Mutational analysis of a minibinder against a 2'-5' RNA ligase superfamily protein

The starting design was a 67-residue minibinder that laid a four-stranded sheet against its target, a 2'-5' RNA ligase superfamily protein from Microlunatus. All structures and outcomes described here were computed, and none was measured in an experiment.

Target sequence: MVHSIELLLDDEAEAAIRRQWRLLADAGLPSEHRPPQGGGPRRPHVTLVAAEQIPAQIATGLGPVVSEALPIPLVIGVPMVFGTAKVGRPGLILVRQVHPTVPLLELQQQVRRNSPPAVDDHFNAGRWAPHVTLAHRLRPDQISVALQLLARTGASNGAPREIEAQAVGCRWWQGDVKQARNLV

Starting binder sequence: MDKELVRRAIEEVSKRYNARKHTILFIGENFALILFESASGDPDDDFVVNLILYADGRLVILKFPPD

Co-folded model of the target and the binder:
């Protein structure tokens, strides 16, 4: 259970990602559309930092920092797969890459500098791969099906279309109490 | 994605990490995903590789779990 600072997308980009969530769910695949047991409100987002806990004073203090940088243009690009690749085990995570532009990388660094230690090294400078999550807990066979399904939504059979988006909001996610609070 | 580019990437990864078997899970225009099974035979040593081809022609290889 973690706390995170998350960028929120413009309405059209959010709707586009939610359509992909529903596409996966309608095919019987794991999806963010079907929240885990006891999950809070789910929204497409870009996680800037995740920590074991973020004190409320620190989280609310990040609002002005992020507000000065928004809106930020985003490009949601190719799929990527994270996680554990054990055969027969549901350990893979399917995401969409967000292009790591200079303004986005600089904002992430500023937020990280003003946040408690991150839960893992992925949030360190030079290692952060910005993304929007589509699904957790996929087996390798399910990943193959999911990727083929997403590829059919593109202009050519090979990748889903890039989505030109804007980051327009920011929230503090409190995983321990399953609550989100808008900061921007 | 060019099949020869994917083949060369698979050879490079297989040699670097001593993989005994690979399975191509997906090949698209600018993205490919390959599952590798380690020569150790231990499923905990298996990994996935993302191949990302950027518009400028650069190929990026991302392994998970990372080293």
């Amino acid at each position: 259970m973690v706390h995170s600072i998350e960028l929120l997308l413009d309405d059209e980009a959010e709707a586009a990602i939610r359509r992909q969530w529903r596409l996966l769910a309608d095919a019987g695949l794991p999806s963010e559309h079907r929240p885990p047991q006891g999950g809070g409100p789910r929204r497409p987002h870009v996680t800037l930092v995740a920590a074991e806990q973020i004190p409320a004073q620190i989280a609310t203090g990040l609002g002005p920092v992020v507000s000065e940088a928004l809106p930020i243009p985003l490009v949601i690009g190719v799929p990527m797969v994270f996680g554990t690749a054990k055969v027969g085990r549901p350990g893979l995570i399917l995401v969409r890459q967000v292009h790591p532009t200079v303004p986005l990388l600089e904002l992430q660094q500023q937020v990280r500098r003003n946040s408690p230690p991150a839960v893992d090294d992925h949030f360190n400078a030079g290692r952060w791969a910005p993304h929007v999550t589509l699904a957790h807990r996929l087996r390798p066979d399910q990943i193959s099906v999911a990727l083929q399904l997403l590829a059919r939504t593109g202009a050519s059979n090979g990748a889903p279309r890039e989505i030109e988006a804007q980051a327009v909001g920011c929230r503090w996610w409190q995983g321990d109490v399953k609550q989100a609070r808008n900061l921007v | 994605m060019d099949k020869e580019l994917v083949r060369r990437a698979i050879e490079e990864v297989s040699k670097r990490y001593n993989a005994r078997k690979h399975t191509i899970l997906f090949i698209g225009e600018n993205f490919a995903l390959i599952l590798f099974e380690s020569a150790s035979g231990d499923p905990d040593d298996d990994f996935v590789v993302n191949l990302i081809l950027y518009a400028d022609g650069r190929l990026v290889i991302l392994k998970f779990p990372p080293d």

The binder's Phe26, Phe31, Leu33 and Leu35 rested along the target helix running from Pro140 to Ala151. Phe31 and Leu33 also reached the target strand from Val78 to Phe82, as did the binder's Ile52 and Phe64, and its Asn50 hydrogen-bonded to the backbone of Val81. Each mutant was built on the running best and compared with it.

Introduced together, Asp46Leu and Phe64Trp were a predicted improvement for binding. On the binder's third strand, Asp46 had only grazed the target's Ala85 and Val87, whereas leucine packed against Ala85. On the fourth strand, tryptophan kept the phenylalanine's contact with the target's Phe82 and extended to Gly83 and His122. Either substitution could have buried more nonpolar surface, and their contributions could not be separated. Both were carried forward.

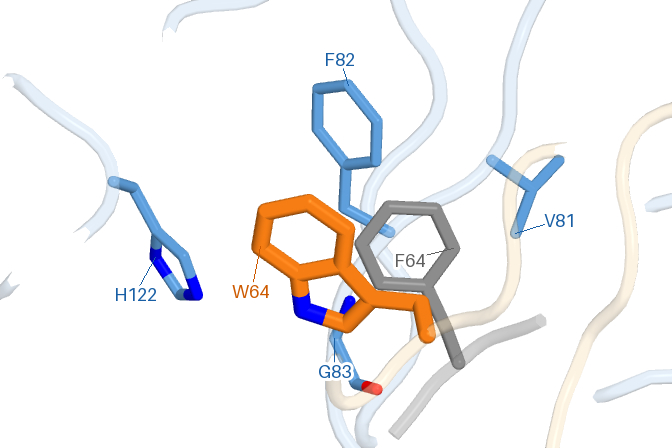
Phe64Trp beside the target's Val81, Phe82, Gly83 and His122, with the old side chain in gray, the new one in orange and target residues in blue. Throughout, dashed lines are the polar contacts of just the one model drawn; only those that persist from model to model count as bonds in the text.

With Leu35Met, the modelled complex seemed just as tightly bound. Both side chains, projecting from the second strand, lay against the target's Pro140, which suggested that either hydrophobic residue could cover the proline ring. Leucine was retained.

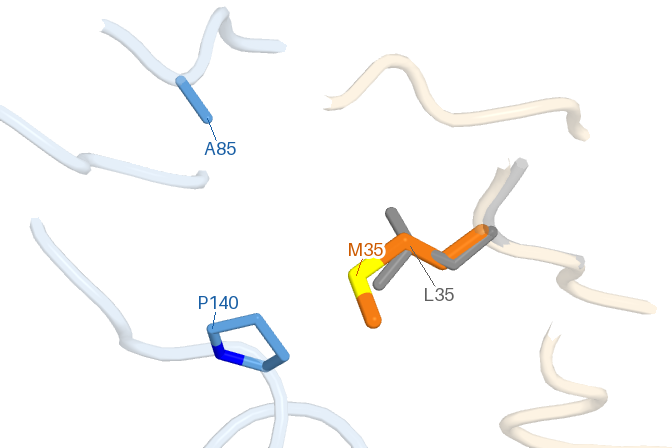
Leu35Met with the target's Ala85 and Pro140.

For binding to the target, Pro66Arg was predicted to be beneficial. Proline, in the binder's C-terminal tail, had packed against the target's His122. Arginine kept this contact, lay alongside the target's Arg127 and hydrogen-bonded to its backbone. The reach and hydrogen-bond donors of the long side chain apparently outweighed any repulsion between the positive charges. This mutant became the running best.

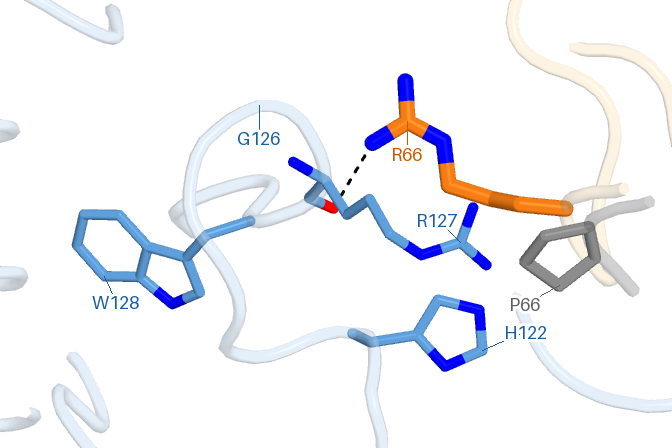
Pro66Arg with the target's His122, Gly126, Arg127 and Trp128.

Asn30Ile was a setback for predicted binding. The asparagine, in the loop between the first two strands, had only brushed the target's Val78 and Ala159. Isoleucine packed against both and against Asn157, but the binder's neighbouring Phe31 lost its contact with Val78. The branched side chain may have competed with Phe31 or suited the turn poorly, and it was not kept.

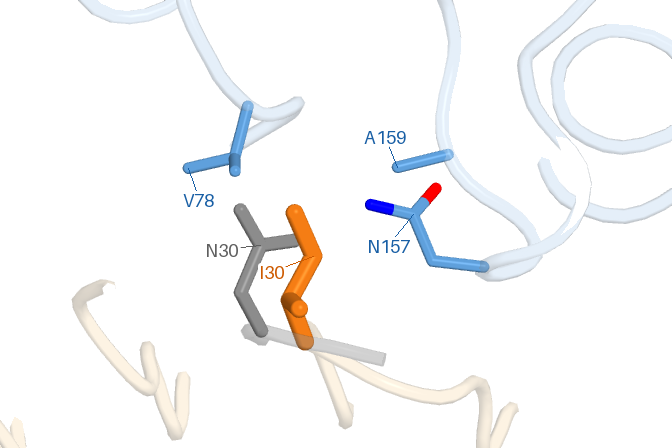
Asn30Ile with the target's Val78, Asn157 and Ala159.

With Asn30Phe and Leu46Phe, the complex seemed more loosely bound in the model. Phe30 made only glancing contact with the target's Val78, while Phe46 added Val87 to the leucine's contact with Ala85. These contacts did not account for the decline, though it was consistent with a hydrophobic residue being unfavorable at position 30. Both mutations were discarded.

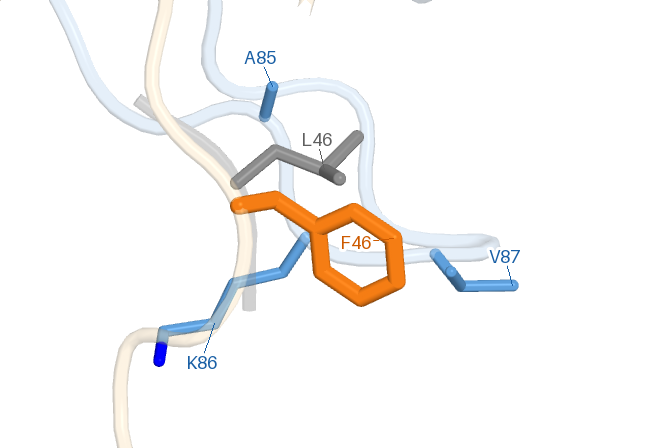
Leu46Phe with the target's Ala85, Lys86 and Val87.

For computed binding, Asn30Asp was neutral. Aspartate skimmed the target's Val78 and Ala159 as asparagine had, and the binder's Arg66 slipped off His122 without evident cost. Taken together, the substitutions at position 30 suggested that a small polar residue suited this turn better than a hydrophobic one. Asparagine remained.

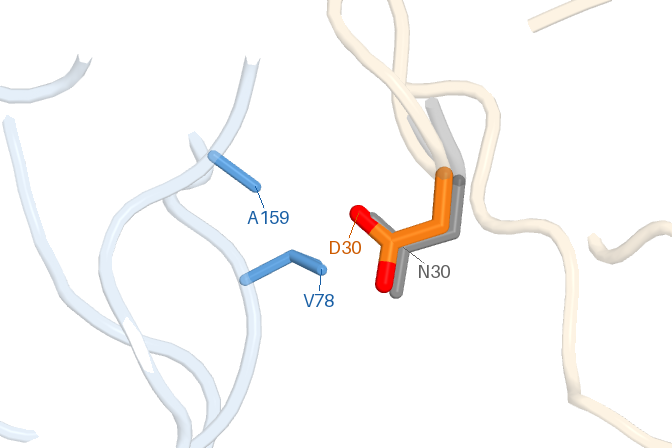
Asn30Asp with the target's Val78 and Ala159.

Introduced as a pair, Phe26Asn and Asn50Val were a large predicted setback, and the binder could no longer be placed reliably on the target. Phe26 had covered Leu147 and Gln148 of the target helix, while Asn50 had packed against Met80 and hydrogen-bonded to the backbone of Val81. The mutant thus lacked both an aromatic ring and a hydrogen-bonding amide. Either loss might have been responsible, and neither mutation was kept.

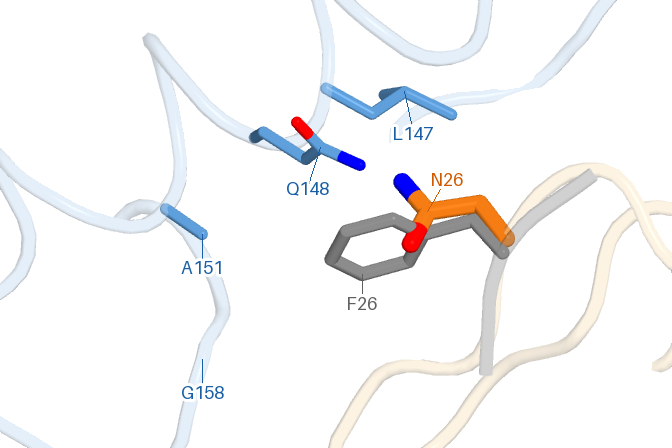
Phe26Asn, laid onto the earlier design's pose, with the target's Leu147, Gln148, Ala151 and Gly158.

With Leu46Glu and Ile52Phe, the predicted complex seemed far more loosely bound, and its arrangement was uncertain. Leu46 had rested on the target's Ala85, and Ile52, further along the third strand, on Val78 and Met80. Glutamate may have brought a charge onto a nonpolar patch, or phenylalanine may have been too bulky for the space against the target strand. The pair was dropped without either cause being isolated.

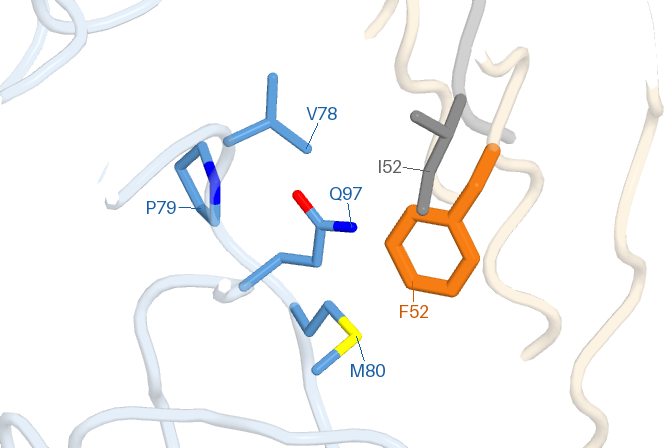
Ile52Phe with the target's Val78, Pro79, Met80 and Gln97.

For binding to the target, Glu29Tyr was predicted to be neutral. The glutamate, in the loop after the first strand, had packed against and hydrogen-bonded to the target's Asn157, and tyrosine preserved only the packing. The hydrogen bond was probably worth little at this edge of the interface, where water could compete for it. Glutamate stayed.

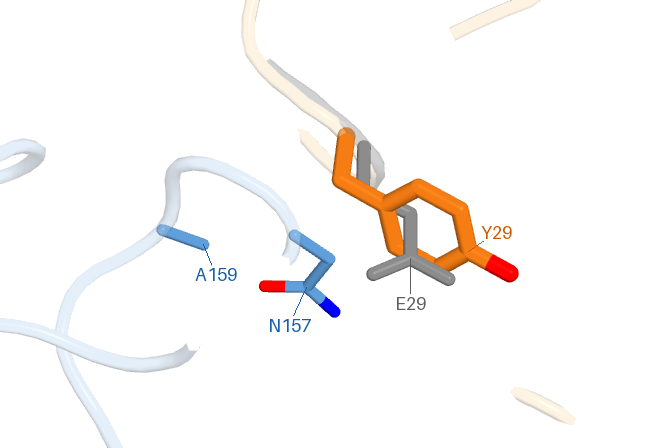
Glu29Tyr with the target's Asn157 and Ala159.

Introduced into the same loop, Gly28His was a large setback for modelled binding. Glycine had made only slight contact with the target's Gly158. Histidine packed against Asn157, Gly158 and Ala159 and hydrogen-bonded to the backbone of Asn157, but the binder's Leu33 lost contact with Leu147. The added bulk may have propped the sheet away from the helix, or the turn may have needed the backbone freedom of glycine. The mutation was rejected.

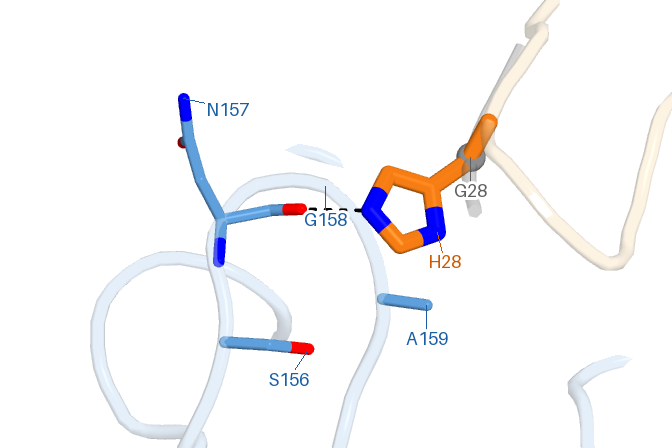
Gly28His with the target's Ser156, Asn157, Gly158 and Ala159.

With Leu33His and Val48Arg, the complex was predicted to be far more loosely bound, with no dependable placement of the binder. Leu33 had bridged the target's strand and helix through Met80, Val81 and Leu147, and Val48 had also packed against Val81. Burying a polar ring and a charge in this hydrophobic centre would probably be costly, although the share of each was unknown. Neither was carried forward.

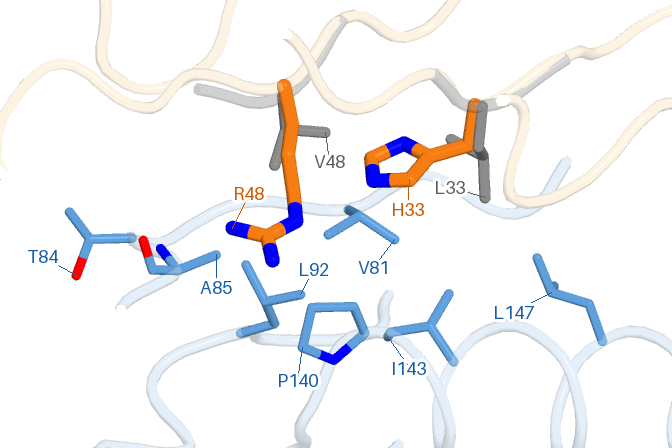
Leu33His and Val48Arg, laid onto the earlier design's pose, with the target's Val81, Thr84, Ala85, Leu92, Pro140, Ile143 and Leu147.

For predicted binding, Asn50Val alone was severely detrimental, again leaving the binder without a reliable position. Valine might have packed against the target's Met80, but it could not replace the asparagine's hydrogen bond to the Val81 backbone, and probably left a polar group buried without a partner. This mutation was sufficient to explain the earlier result with Phe26Asn, whose own effect remained unknown. Asn50 was retained.

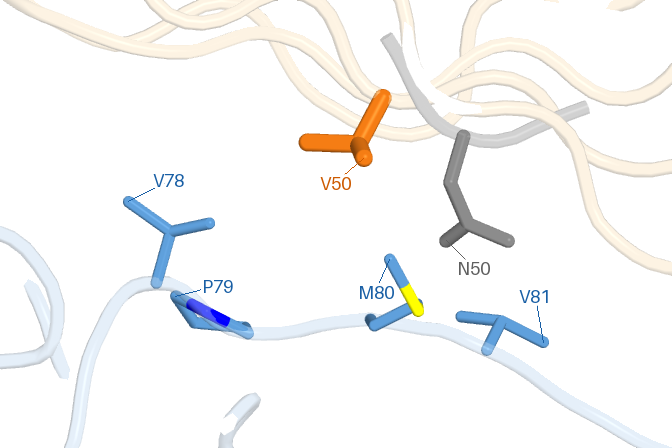
Asn50Val with the target's Val78, Pro79, Met80 and Val81.

Introduced into the first strand, Leu25Gln was an improvement for computed binding. Leucine had engaged the target's Ser144 through a backbone hydrogen bond. Glutamine preserved that bond, added one from its side chain to Ser144 and packed against Ile143, apparently suiting this partly polar stretch of helix. Elsewhere, the binder's Glu29 gained hydrogen bonds to Ser156 and Gly158, while Arg66 lost contact with His122. This mutant became the running best.

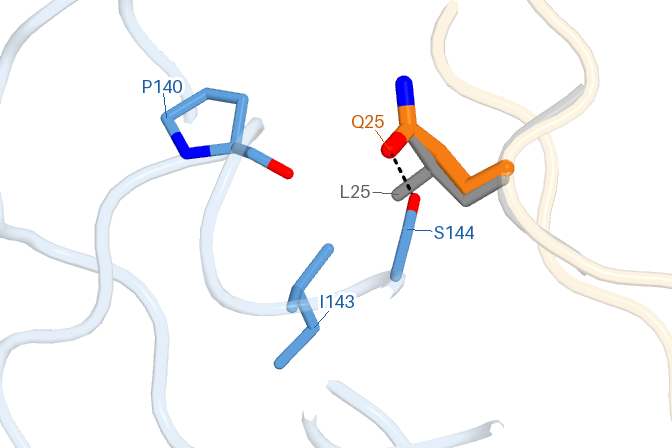
Leu25Gln with the target's Pro140, Ile143 and Ser144.

With Phe31Val and Asp67Tyr, the modelled complex seemed far more loosely bound, and the binder shifted on the target. Phe31 had spanned the target's Val78, Pro79, Met80 and Leu147, whereas valine reached only Val78. At the C-terminus, Asp67 had formed a backbone hydrogen bond with the target's Arg127, but tyrosine made no stable contact. The binder's Gln25 also lost its backbone bond to Ser144, and Phe26 came away from Leu147 and Gln148. Removal of the ring bridging strand and helix was a plausible cause, though Asp67Tyr may have contributed. Both were discarded.

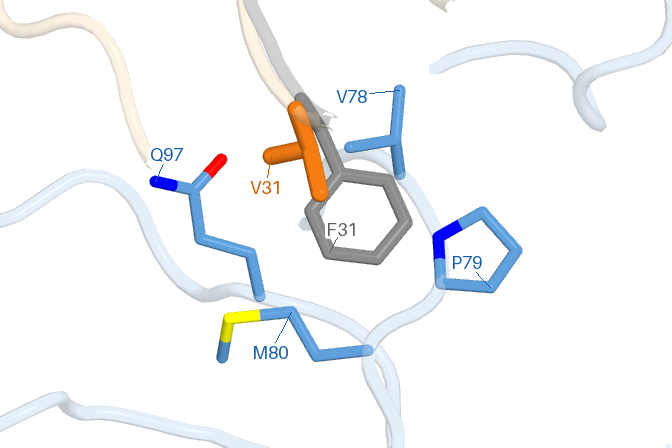
Phe31Val, with the old binder laid onto the new pose, beside the target's Val78, Pro79, Met80 and Gln97.

For binding to the target, Glu29Gln was neutral in the predictions. Glutamate had hydrogen-bonded to the target's Ser156 and, backbone to backbone, to Gly158, while glutamine merely brushed Asn157. As with tyrosine, the loss of these bonds had little effect, suggesting that position 29 contributed little. The running best was unchanged.

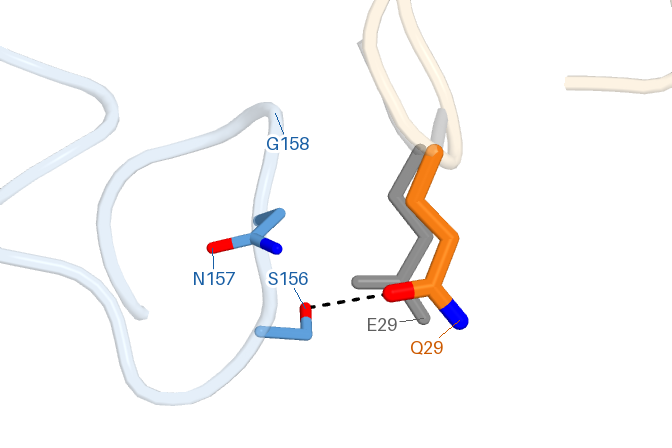
Glu29Gln with the target's Ser156, Asn157 and Gly158.

The best design overall carried Leu25Gln, Asp46Leu, Phe64Trp and Pro66Arg. It was predicted to bind far better than the starting design, and its interface was modelled with confidence.

Final binder sequence: MDKELVRRAIEEVSKRYNARKHTIQFIGENFALILFESASGDPDDLFVVNLILYADGRLVILKWPRD

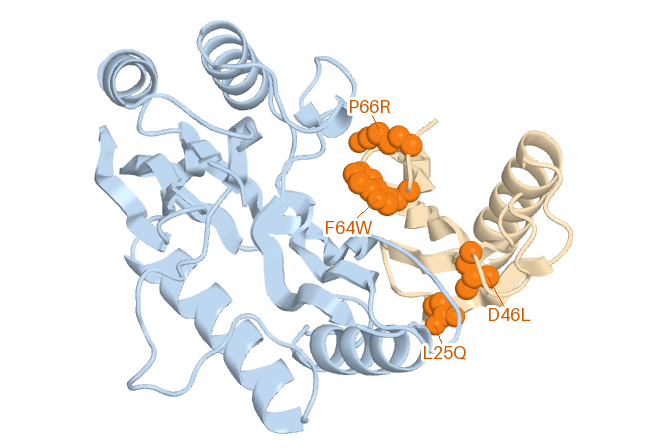
The final complex, with the target in pale blue, the binder in pale orange and the side chains that differ from the start as orange spheres.

The predictions favored a binder that covered the hydrophobic surface between the target's Val78 to Phe82 strand and its Pro140 to Ala151 helix. Aromatic residues at binder positions 26 and 31 and aliphatic ones at 33, 48 and 52 served this role, although they were only varied in pairs. Within this surface, the clearest preference was for Asn50, with its hydrogen bond to the target's Val81 backbone. Around it, the models favored glutamine at 25 for Ser144, arginine at 66 for the Arg127 backbone and, jointly, leucine at 46 against Ala85 and tryptophan at 64 over Phe82 and His122. The binder's Asp42 and Asp45 formed salt bridges with Lys86, and its Tyr54 hydrogen-bonded to Gln97, but their importance was untested. Positions 29 and 35 tolerated the substitutions tried. The predictions argued against replacing Gly28 with a bulky residue, making position 30 hydrophobic or bringing polar and charged side chains to positions 33 and 48 together, and they showed that added contacts in a peripheral loop could accompany weaker modelled binding.